Nanobody design against a LuxR family regulatory protein

The target was a LuxR family regulatory protein from the Terrabacteria group, possibly a single domain of it.

Target sequence: MTRTGADIRALPPGADASLDRLSPREREVAALVTLGLSDREISDRLVISRRTAESHVAHILAKLGFTSRVQVAAHMTRCLEGLPKR

Starting nanobody, numbered sequentially along the chain: QVQLQESGGGLVQPGGSLRLSCAASGDVTSLNIAGWYRQAPGHQRELVAVKLSSGSSAYTESVKGRFTISRDNARKMVYLQMNSLKPEDTAVYYCNAQAEIPRGSRTYKYFYWGQGTQVTVSS

Here is the predicted structure of the unmutated complex.
């Protein structure tokens, strides 16, 4: 299949699709998980309830097919390794 | 075409400072979540700092109090001020951001990476 870039449904050149499954808020939560913040610390930082923070973490785990926060952190760091080299 | 370009890396002595810049070019209306990652030889890349859409920042433990991430959406810039640099901060630093891109009558959000800039801290 040729992807000539004329189709607006295709990713623009240089865009990264590896985190497309996560909402913008989930990407923020995933970054904080990667930095080692607890659900409470995440809730304080984002000014949301602890229950909401826990829900975000659970949704991220489900969307990525993971069972632990360590897997989220590893996934976030691997995104750079998955980019094509020039 | 949208690109992120890092600059400001270099060689510095322990205790020194550097300011990394990351410029978004192309048809970008704003930058949302932004971050800096680094990768040292023989190590996995690690997230160093993140600037949230709310304006709050978070850092990996080893750089807290020494590094400051900031964002200037008017100029489409992300910065990392690095003070009190240590040899263990030696790495290639990559910026990463979600950019809002106009496409037709709508704007869309896409995630981009820079090419990296080398920071070397040695005596």
């Amino acid at each position: 299949m040729t992807r000539t870039g004329a189709d607006i449904r295709a990713l623009p050149p240089g865009a990264d699709a590896s985190l497309d499954r996560l909402s913008p808020r989930e990407r923020e939560v995933a970054a904080l998980v990667t930095l080692g913040l607890s659900d409470r610390e995440i809730s304080d930082r984002l000014v949301i309830s602890r229950r909401t923070a826990e829900s975000h973490v659970a949704h991220i785990l489900a969307k990525l097919g993971f069972t632990s926060r360590v897997q989220v952190a590893a996934h976030m760091t691997r995104c750079l390794e998955g980019l094509p080299k020039r | 075409q949208v690109q992120l370009q890092e600059s400001g890396g270099g060689l510095v002595q322990p205790g020194g400072s550097l300011r990394l810049s990351c410029a978004a070019s192309g048809d970008v209306t704003s930058l949302n979540i932004a971050g800096w990652y680094r990768q040292a030889p023989g190590h996995q890349r690690e997230l160093v700092a993140v600037k949230l859409s709310s304006g709050s920042s978070a850092y990996t433990e080893s750089v807290k109090g020494r590094f400051t991430i900031s964002r200037d959406n008017a100029r489409k810039m992300v910065y990392l001020q690095m003070n009190s640099l240590k040899p263990e901060d030696t790495a290639v630093y990559y910026c990463n951001a979600q950019a809002e891109i106009p496409r037709g009558s709508r704007t869309y959000k896409y995630f981009y990476w820079g090419q990296g800039t080398q920071v070397t801290v040695s005596s």

All structures and binding outcomes described here were computed, not measured.

1. The binder change p.Ser57Thr, in CDR2, was predicted to be harmful. Ser57 had hydrogen-bonded through its backbone to target Arg45, and with threonine the model found no reliable binding arrangement. Threonine keeps the hydroxyl but branches next to the backbone, which may have disturbed the local conformation. The starting design remained the current lead.

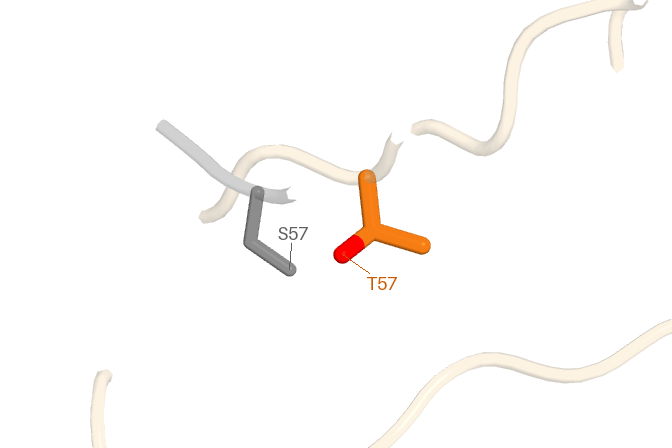
Close-up of p.Ser57Thr, with the old side chain gray and the new one orange; target residues, blue in these views, were too distant to be drawn here. The close-ups each come from a single predicted structure, whose polar contacts are dashed; the text goes by what most predictions agree on, which may be fewer bonds.

2. With p.Tyr110Met in CDR3, predicted affinity decreased. The tyrosine had rested against Leu11, Pro12 and Ala15 in a target loop, whereas the methionine variant could not be placed with confidence. A flexible chain was probably a poor substitute for a broad, rigid ring, and Tyr110 stayed.

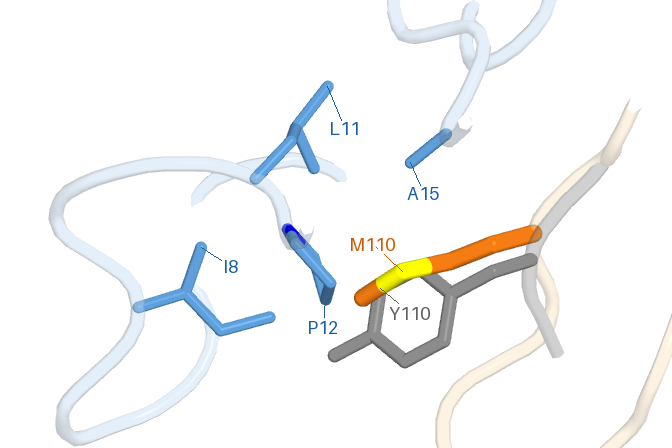
Binder p.Tyr110Met beside target Ile8, Leu11, Pro12 and Ala15.

3. The CDR3 change p.Gln98Glu made the modelled interaction stronger. Glutamine had only grazed target Pro24, but glutamate formed a salt bridge with Arg27 on a target helix. Since the two side chains are nearly the same size, the negative charge was the likely source of the gain. This variant became the current lead.

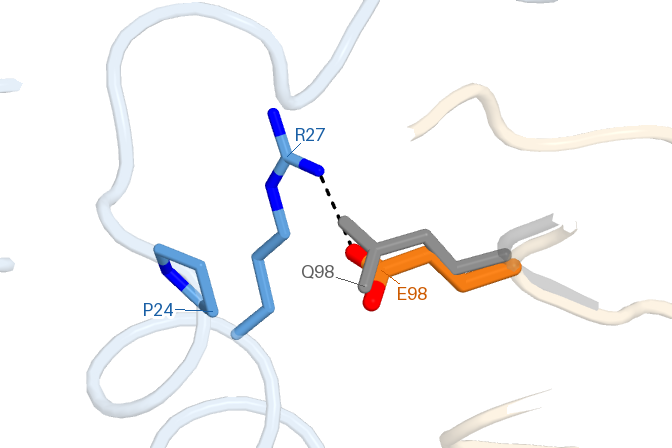
Binder p.Gln98Glu with target Pro24 and Arg27.

4. A variant carrying p.Leu52Gly in CDR2 was predicted to bind far worse and was dropped. Leu52 had lain against target Glu28, and without it no dependable complex emerged. Glycine removes the whole side chain and loosens the backbone, so both packing and loop shape may have suffered.

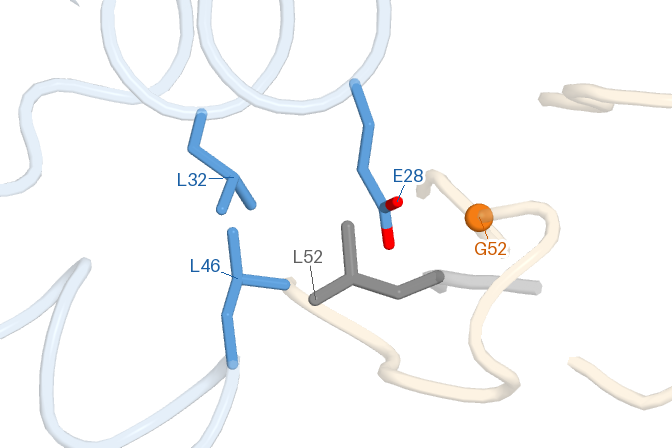
Binder p.Leu52Gly near target Glu28, Leu32 and Leu46.

5. Together, p.Ile33Gln in CDR1 and p.Glu98Gln in CDR3 sharply decreased predicted affinity. Ile33 had packed against target Glu28 and Glu98 had paired with target Arg27; the double variant's position on the target was uncertain. Reverting position 98 removed a useful charge, but earlier designs had docked with Gln98, so the polar residue at 33 probably added to the damage. Neither change was kept.

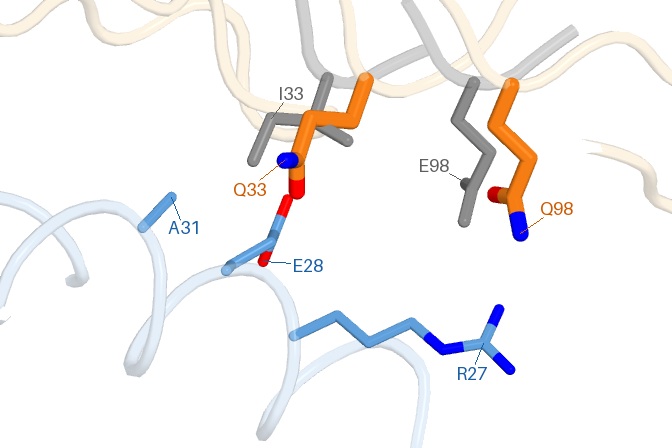
Binder p.Ile33Gln and p.Glu98Gln with target Arg27, Glu28 and Ala31.

6. After p.Tyr59Lys in CDR2, the modelled interaction was much weaker. Tyr59 had made only marginal contact with target Leu35, yet the lysine variant had no trustworthy placement. So small a contact did not explain so large a loss, though the ring may have supported the binder's own structure. The tyrosine was retained.

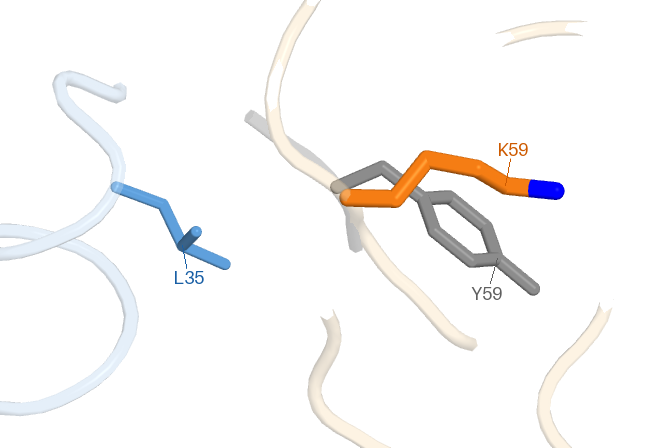
Binder p.Tyr59Lys near target Leu35.

7. The pairing of p.Leu52Gly with p.Phe111Asp in CDR3 was far inferior by the score and was discarded. Besides the contact between Leu52 and target Glu28, the current lead had Phe111 packed against target Leu19 and Arg27, with a backbone-to-backbone hydrogen bond to target Asp16. The variant did not dock convincingly. Because p.Leu52Gly had done similar damage alone, the effect of the aspartate could not be judged.

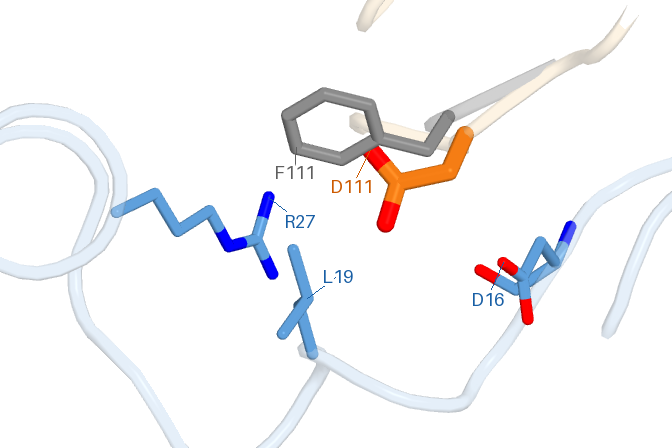
Binder p.Phe111Asp, overlaid on the earlier design's pose, with target Asp16, Leu19 and Arg27.

8. The change p.Tyr110Val was predicted to bind worse than the current lead. Of the tyrosine's target partners, Leu11, Pro12 and Ala15, valine reached only Ala15. Binder Arg45 gained contact with target Glu81, but binder Arg103, Tyr112 and Trp113 lost contacts with target Ala10, Ala15 and Asp16, respectively. As with methionine, hydrophobicity alone seemed insufficient to replace the ring, so Tyr110 stayed.

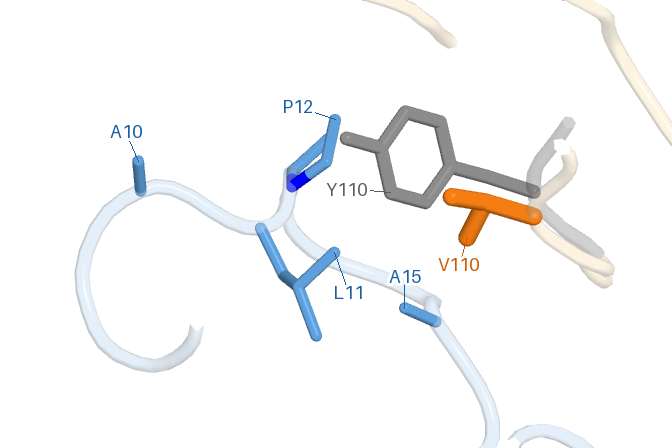
Binder p.Tyr110Val against target Ala10, Leu11, Pro12 and Ala15.

9. Predicted affinity increased with p.Lys109Asn in CDR3, and this variant became the current lead. Lysine had brushed target Pro24 and Arg27, and asparagine lay just as lightly against target Asp20 and Arg27, while binder Gln1 lost contact with target Pro13. The contacts offered no clear explanation, but removing a positive charge near Arg27 may have relieved repulsion.

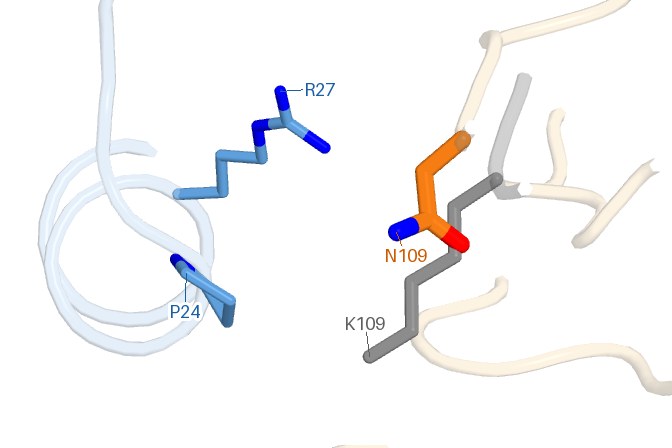
Binder p.Lys109Asn with target Pro24 and Arg27.

10. The combination of p.Ala34Thr in CDR1 and p.Glu98Asp in CDR3 was predicted to be helpful. Position 34 had no consistent target contact before or after, and the shorter aspartate preserved the salt bridge to target Arg27. Binder Gln1, Leu52 and Tyr108 picked up contacts with target Pro13, Leu32 and Ile8, respectively, while binder Tyr37 lost target Thr77. The fit may have adjusted subtly, but neither change could be credited alone. Both entered the current lead.

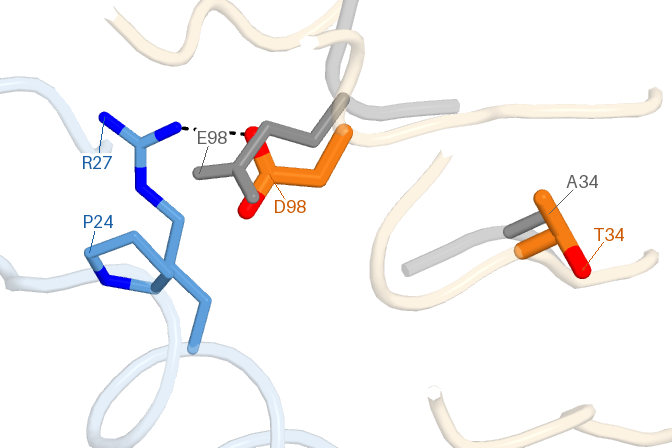
Binder p.Glu98Asp and p.Ala34Thr, with target Pro24 and Arg27.

11. In CDR3, p.Tyr108Arg left predicted affinity about the same. The tyrosine had touched target Ile8, while arginine found no lasting partner, and binder Arg103 gained a hydrogen bond to the backbone of that same Ile8. Either the ring's contact mattered little or the new bond compensated for it. The current lead was unchanged.

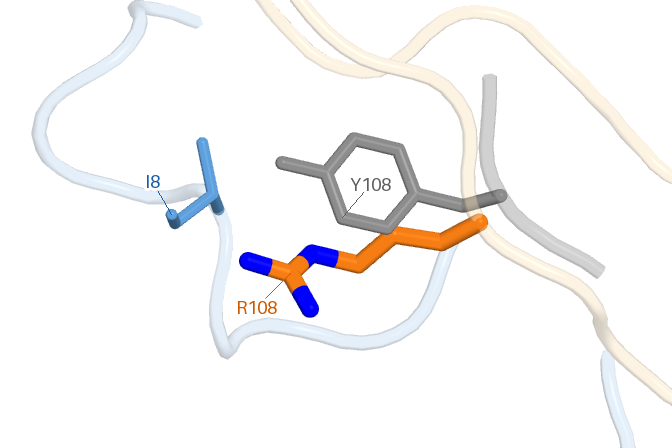
Binder p.Tyr108Arg near target Ile8.

12. The change p.Ser57Gly was predicted to be harmless, though it brought no advantage and was not adopted. Glycine kept the backbone hydrogen bond to target Arg45, against which binder Leu52 now also packed. Read alongside the threonine result, this suggested that position 57 needed no hydroxyl but tolerated added bulk or branching poorly.

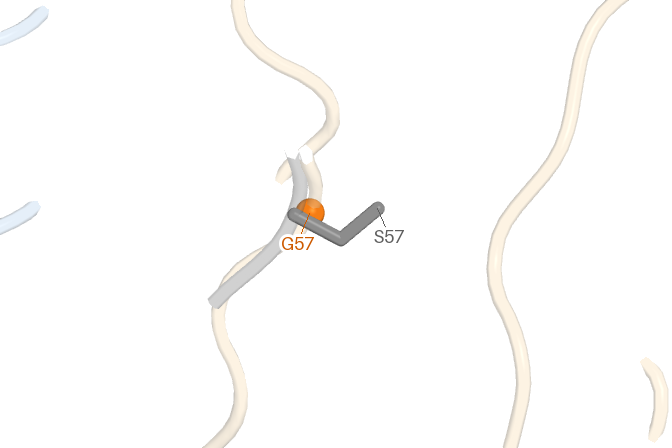
Binder p.Ser57Gly, with no target residue near enough to be drawn.

13. The modelled interaction became far weaker with p.Tyr112Asn in CDR3. Tyr112 had covered target Gly14 and Ala15, but asparagine held no stable contact and the binder shifted on the target. Binder Val50 gained target Leu35, while binder Gln1, Arg45 and Arg103 lost their contacts with target Pro13, Leu80 and Ala10, respectively. The ring, lying over two small residues, appeared to help fix the binder's orientation, and it was retained.

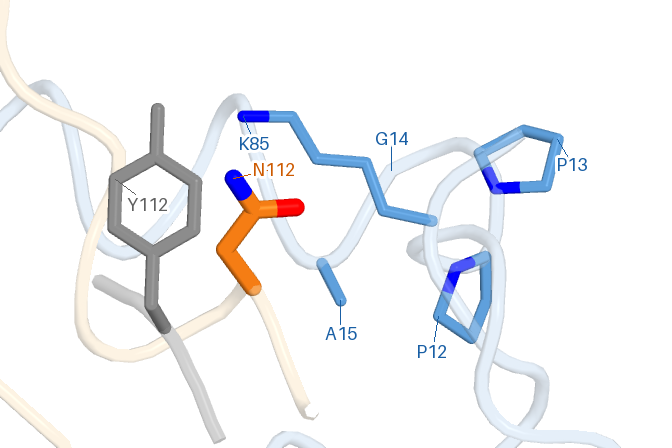
Binder p.Tyr112Asn with target Pro12, Pro13, Gly14, Ala15 and Lys85.

14. A design with p.Ala58Met in CDR2 and p.Tyr110His in CDR3 was predicted to bind much worse and was set aside. Ala58 had sat at the fringe of target Leu32, Leu35 and Arg45, and Tyr110 against target Leu11, Pro12 and Ala15. The model could not settle on a complex for the variant. Methionine may have crowded its neighbors, or the smaller, more polar histidine may have covered the loop poorly; the trial could not separate these effects.

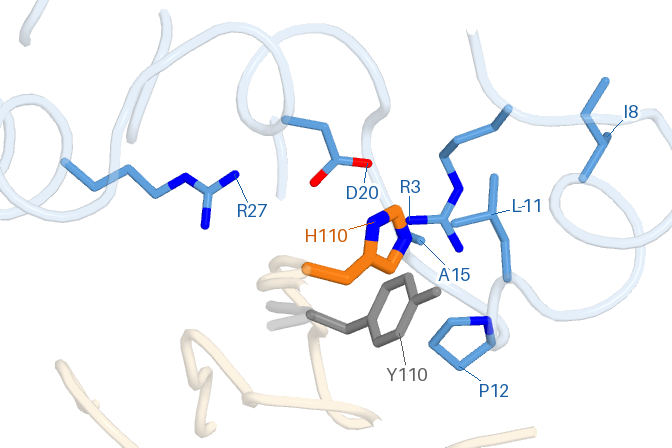
Binder p.Tyr110His with target residues including Ile8, Leu11, Pro12 and Ala15.

15. Combining p.Ile33Val with p.Ser57Ile caused a large decrease in predicted affinity. Ile33 had contacted target Glu28 and the Ser57 backbone had bonded to target Arg45, but the variant's binding mode was unresolved. Isoleucine branches next to the backbone as threonine does, which made position 57 a plausible cause, although the shorter valine at 33 could also have contributed. Both changes were dropped.

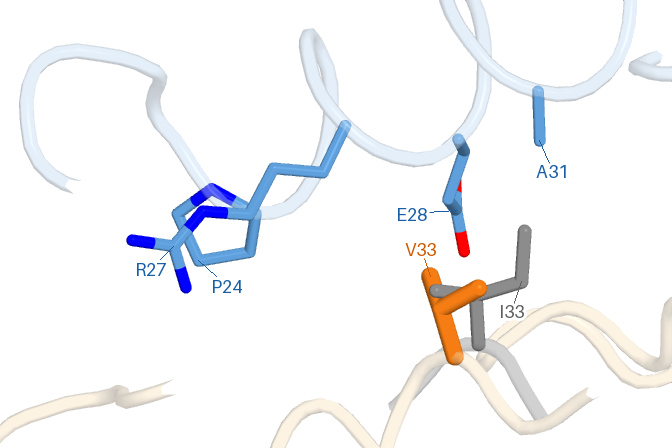
Binder p.Ile33Val near target Pro24, Arg27, Glu28 and Ala31.

16. The CDR3 change p.Arg103His was neither superior nor inferior by the score. Arginine had hydrogen-bonded to the backbone of target Ala10, whereas histidine made no persistent contact. Binder Gln1 and Tyr108 also lost target Pro13 and Ile8, respectively, which suggested that these contacts contributed little. The current lead kept Arg103.

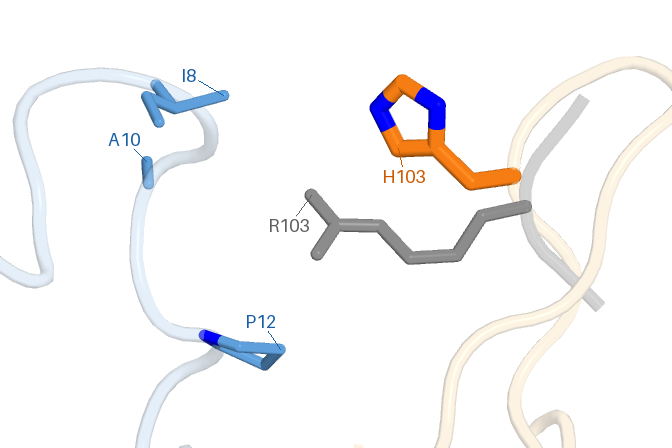
Binder p.Arg103His with target Ile8, Ala10 and Pro12.

17. With p.Ile33Leu, the modelled interaction got stronger. Isoleucine had packed only against target Glu28, while leucine reached Arg27, Glu28 and Ala31 along the helix. Binder Val50 also gained target Leu35, and binder Tyr108 lost target Ile8. Leucine has the same size as isoleucine but branches farther from the backbone, which probably let it fit the helix surface more fully. This variant became the current lead.

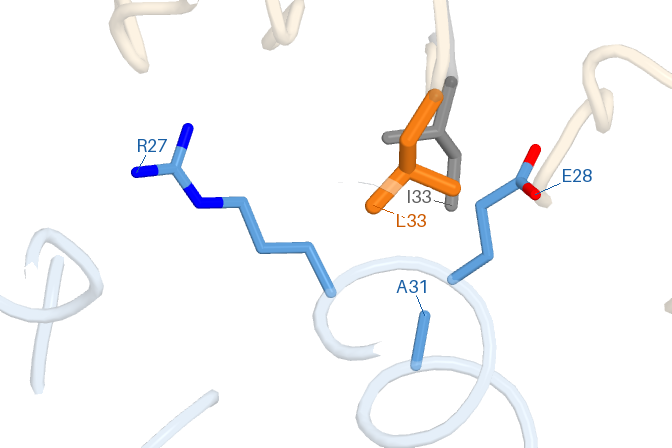
Binder p.Ile33Leu against target Arg27, Glu28 and Ala31.

18. Made together in CDR3, p.Arg106Gly and p.Tyr112Trp had no clear effect on predicted affinity. Position 106 had no regular target partner with either residue. Tryptophan kept the tyrosine's contacts with target Gly14 and Ala15 and added Pro12. Unlike asparagine, another large aromatic residue seemed acceptable here, although opposing effects of the two changes could not be excluded. The pair was not carried forward.

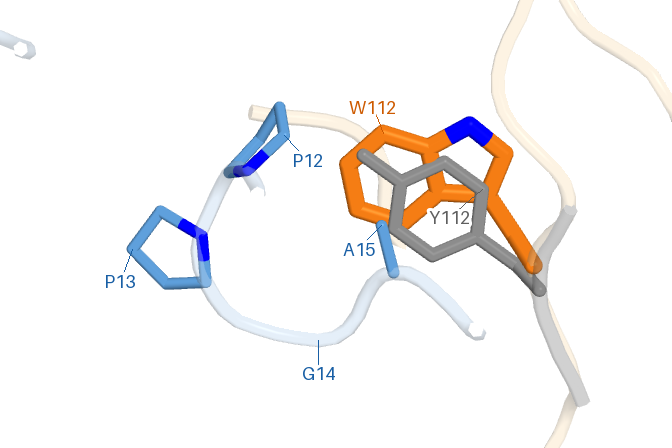
Binder p.Tyr112Trp with target Pro12, Pro13, Gly14 and Ala15.

The best design overall came from trial 17 and differed from the start by p.Ile33Leu, p.Ala34Thr, p.Gln98Asp and p.Lys109Asn. It was predicted to bind far better than the starting nanobody, and its interface was modelled with confidence.

Final sequence: QVQLQESGGGLVQPGGSLRLSCAASGDVTSLNLTGWYRQAPGHQRELVAVKLSSGSSAYTESVKGRFTISRDNARKMVYLQMNSLKPEDTAVYYCNADAEIPRGSRTYNYFYWGQGTQVTVSS

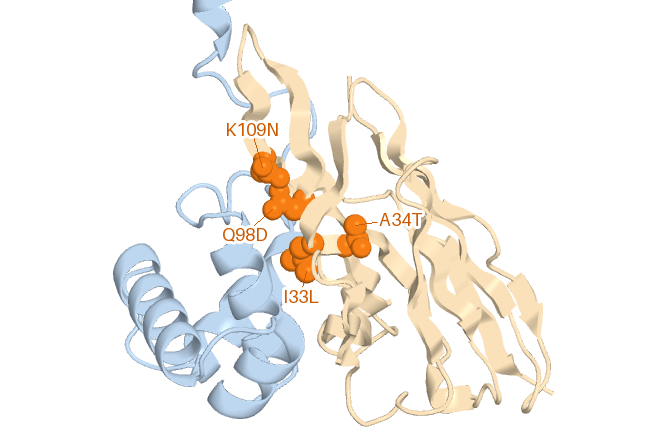
The whole final complex, with the target pale blue, the binder pale orange and the side chains that differ from the start as orange spheres.

The predictions favored a binder that engaged both the target helix bearing Arg27 and Glu28 and the target loop from Leu11 to Leu19. On the helix, they favored an acidic residue at binder position 98 to pair with Arg27, leucine at 33, and neutral asparagine over lysine at 109. Binder Leu52 packed against target Glu28, Leu32, Arg45 and Leu46 in the final model, beside a small residue at 57, serine or glycine, whose backbone bonded to target Arg45. On the loop, they favored large aromatic side chains: tyrosine at binder position 110 and tyrosine, or possibly tryptophan, at 112.

The final model also had binder Ser53 bonded to target Glu28, and binder Phe111 and Trp113 bonded to target Asp16, but none of these was tested alone. Binder positions 103 and 108, and probably 106, appeared tolerant of change. The predictions argued against glycine at 52, branching next to the backbone at 57, lysine in place of Tyr59, and giving up the aromatic ring at 110 or 112.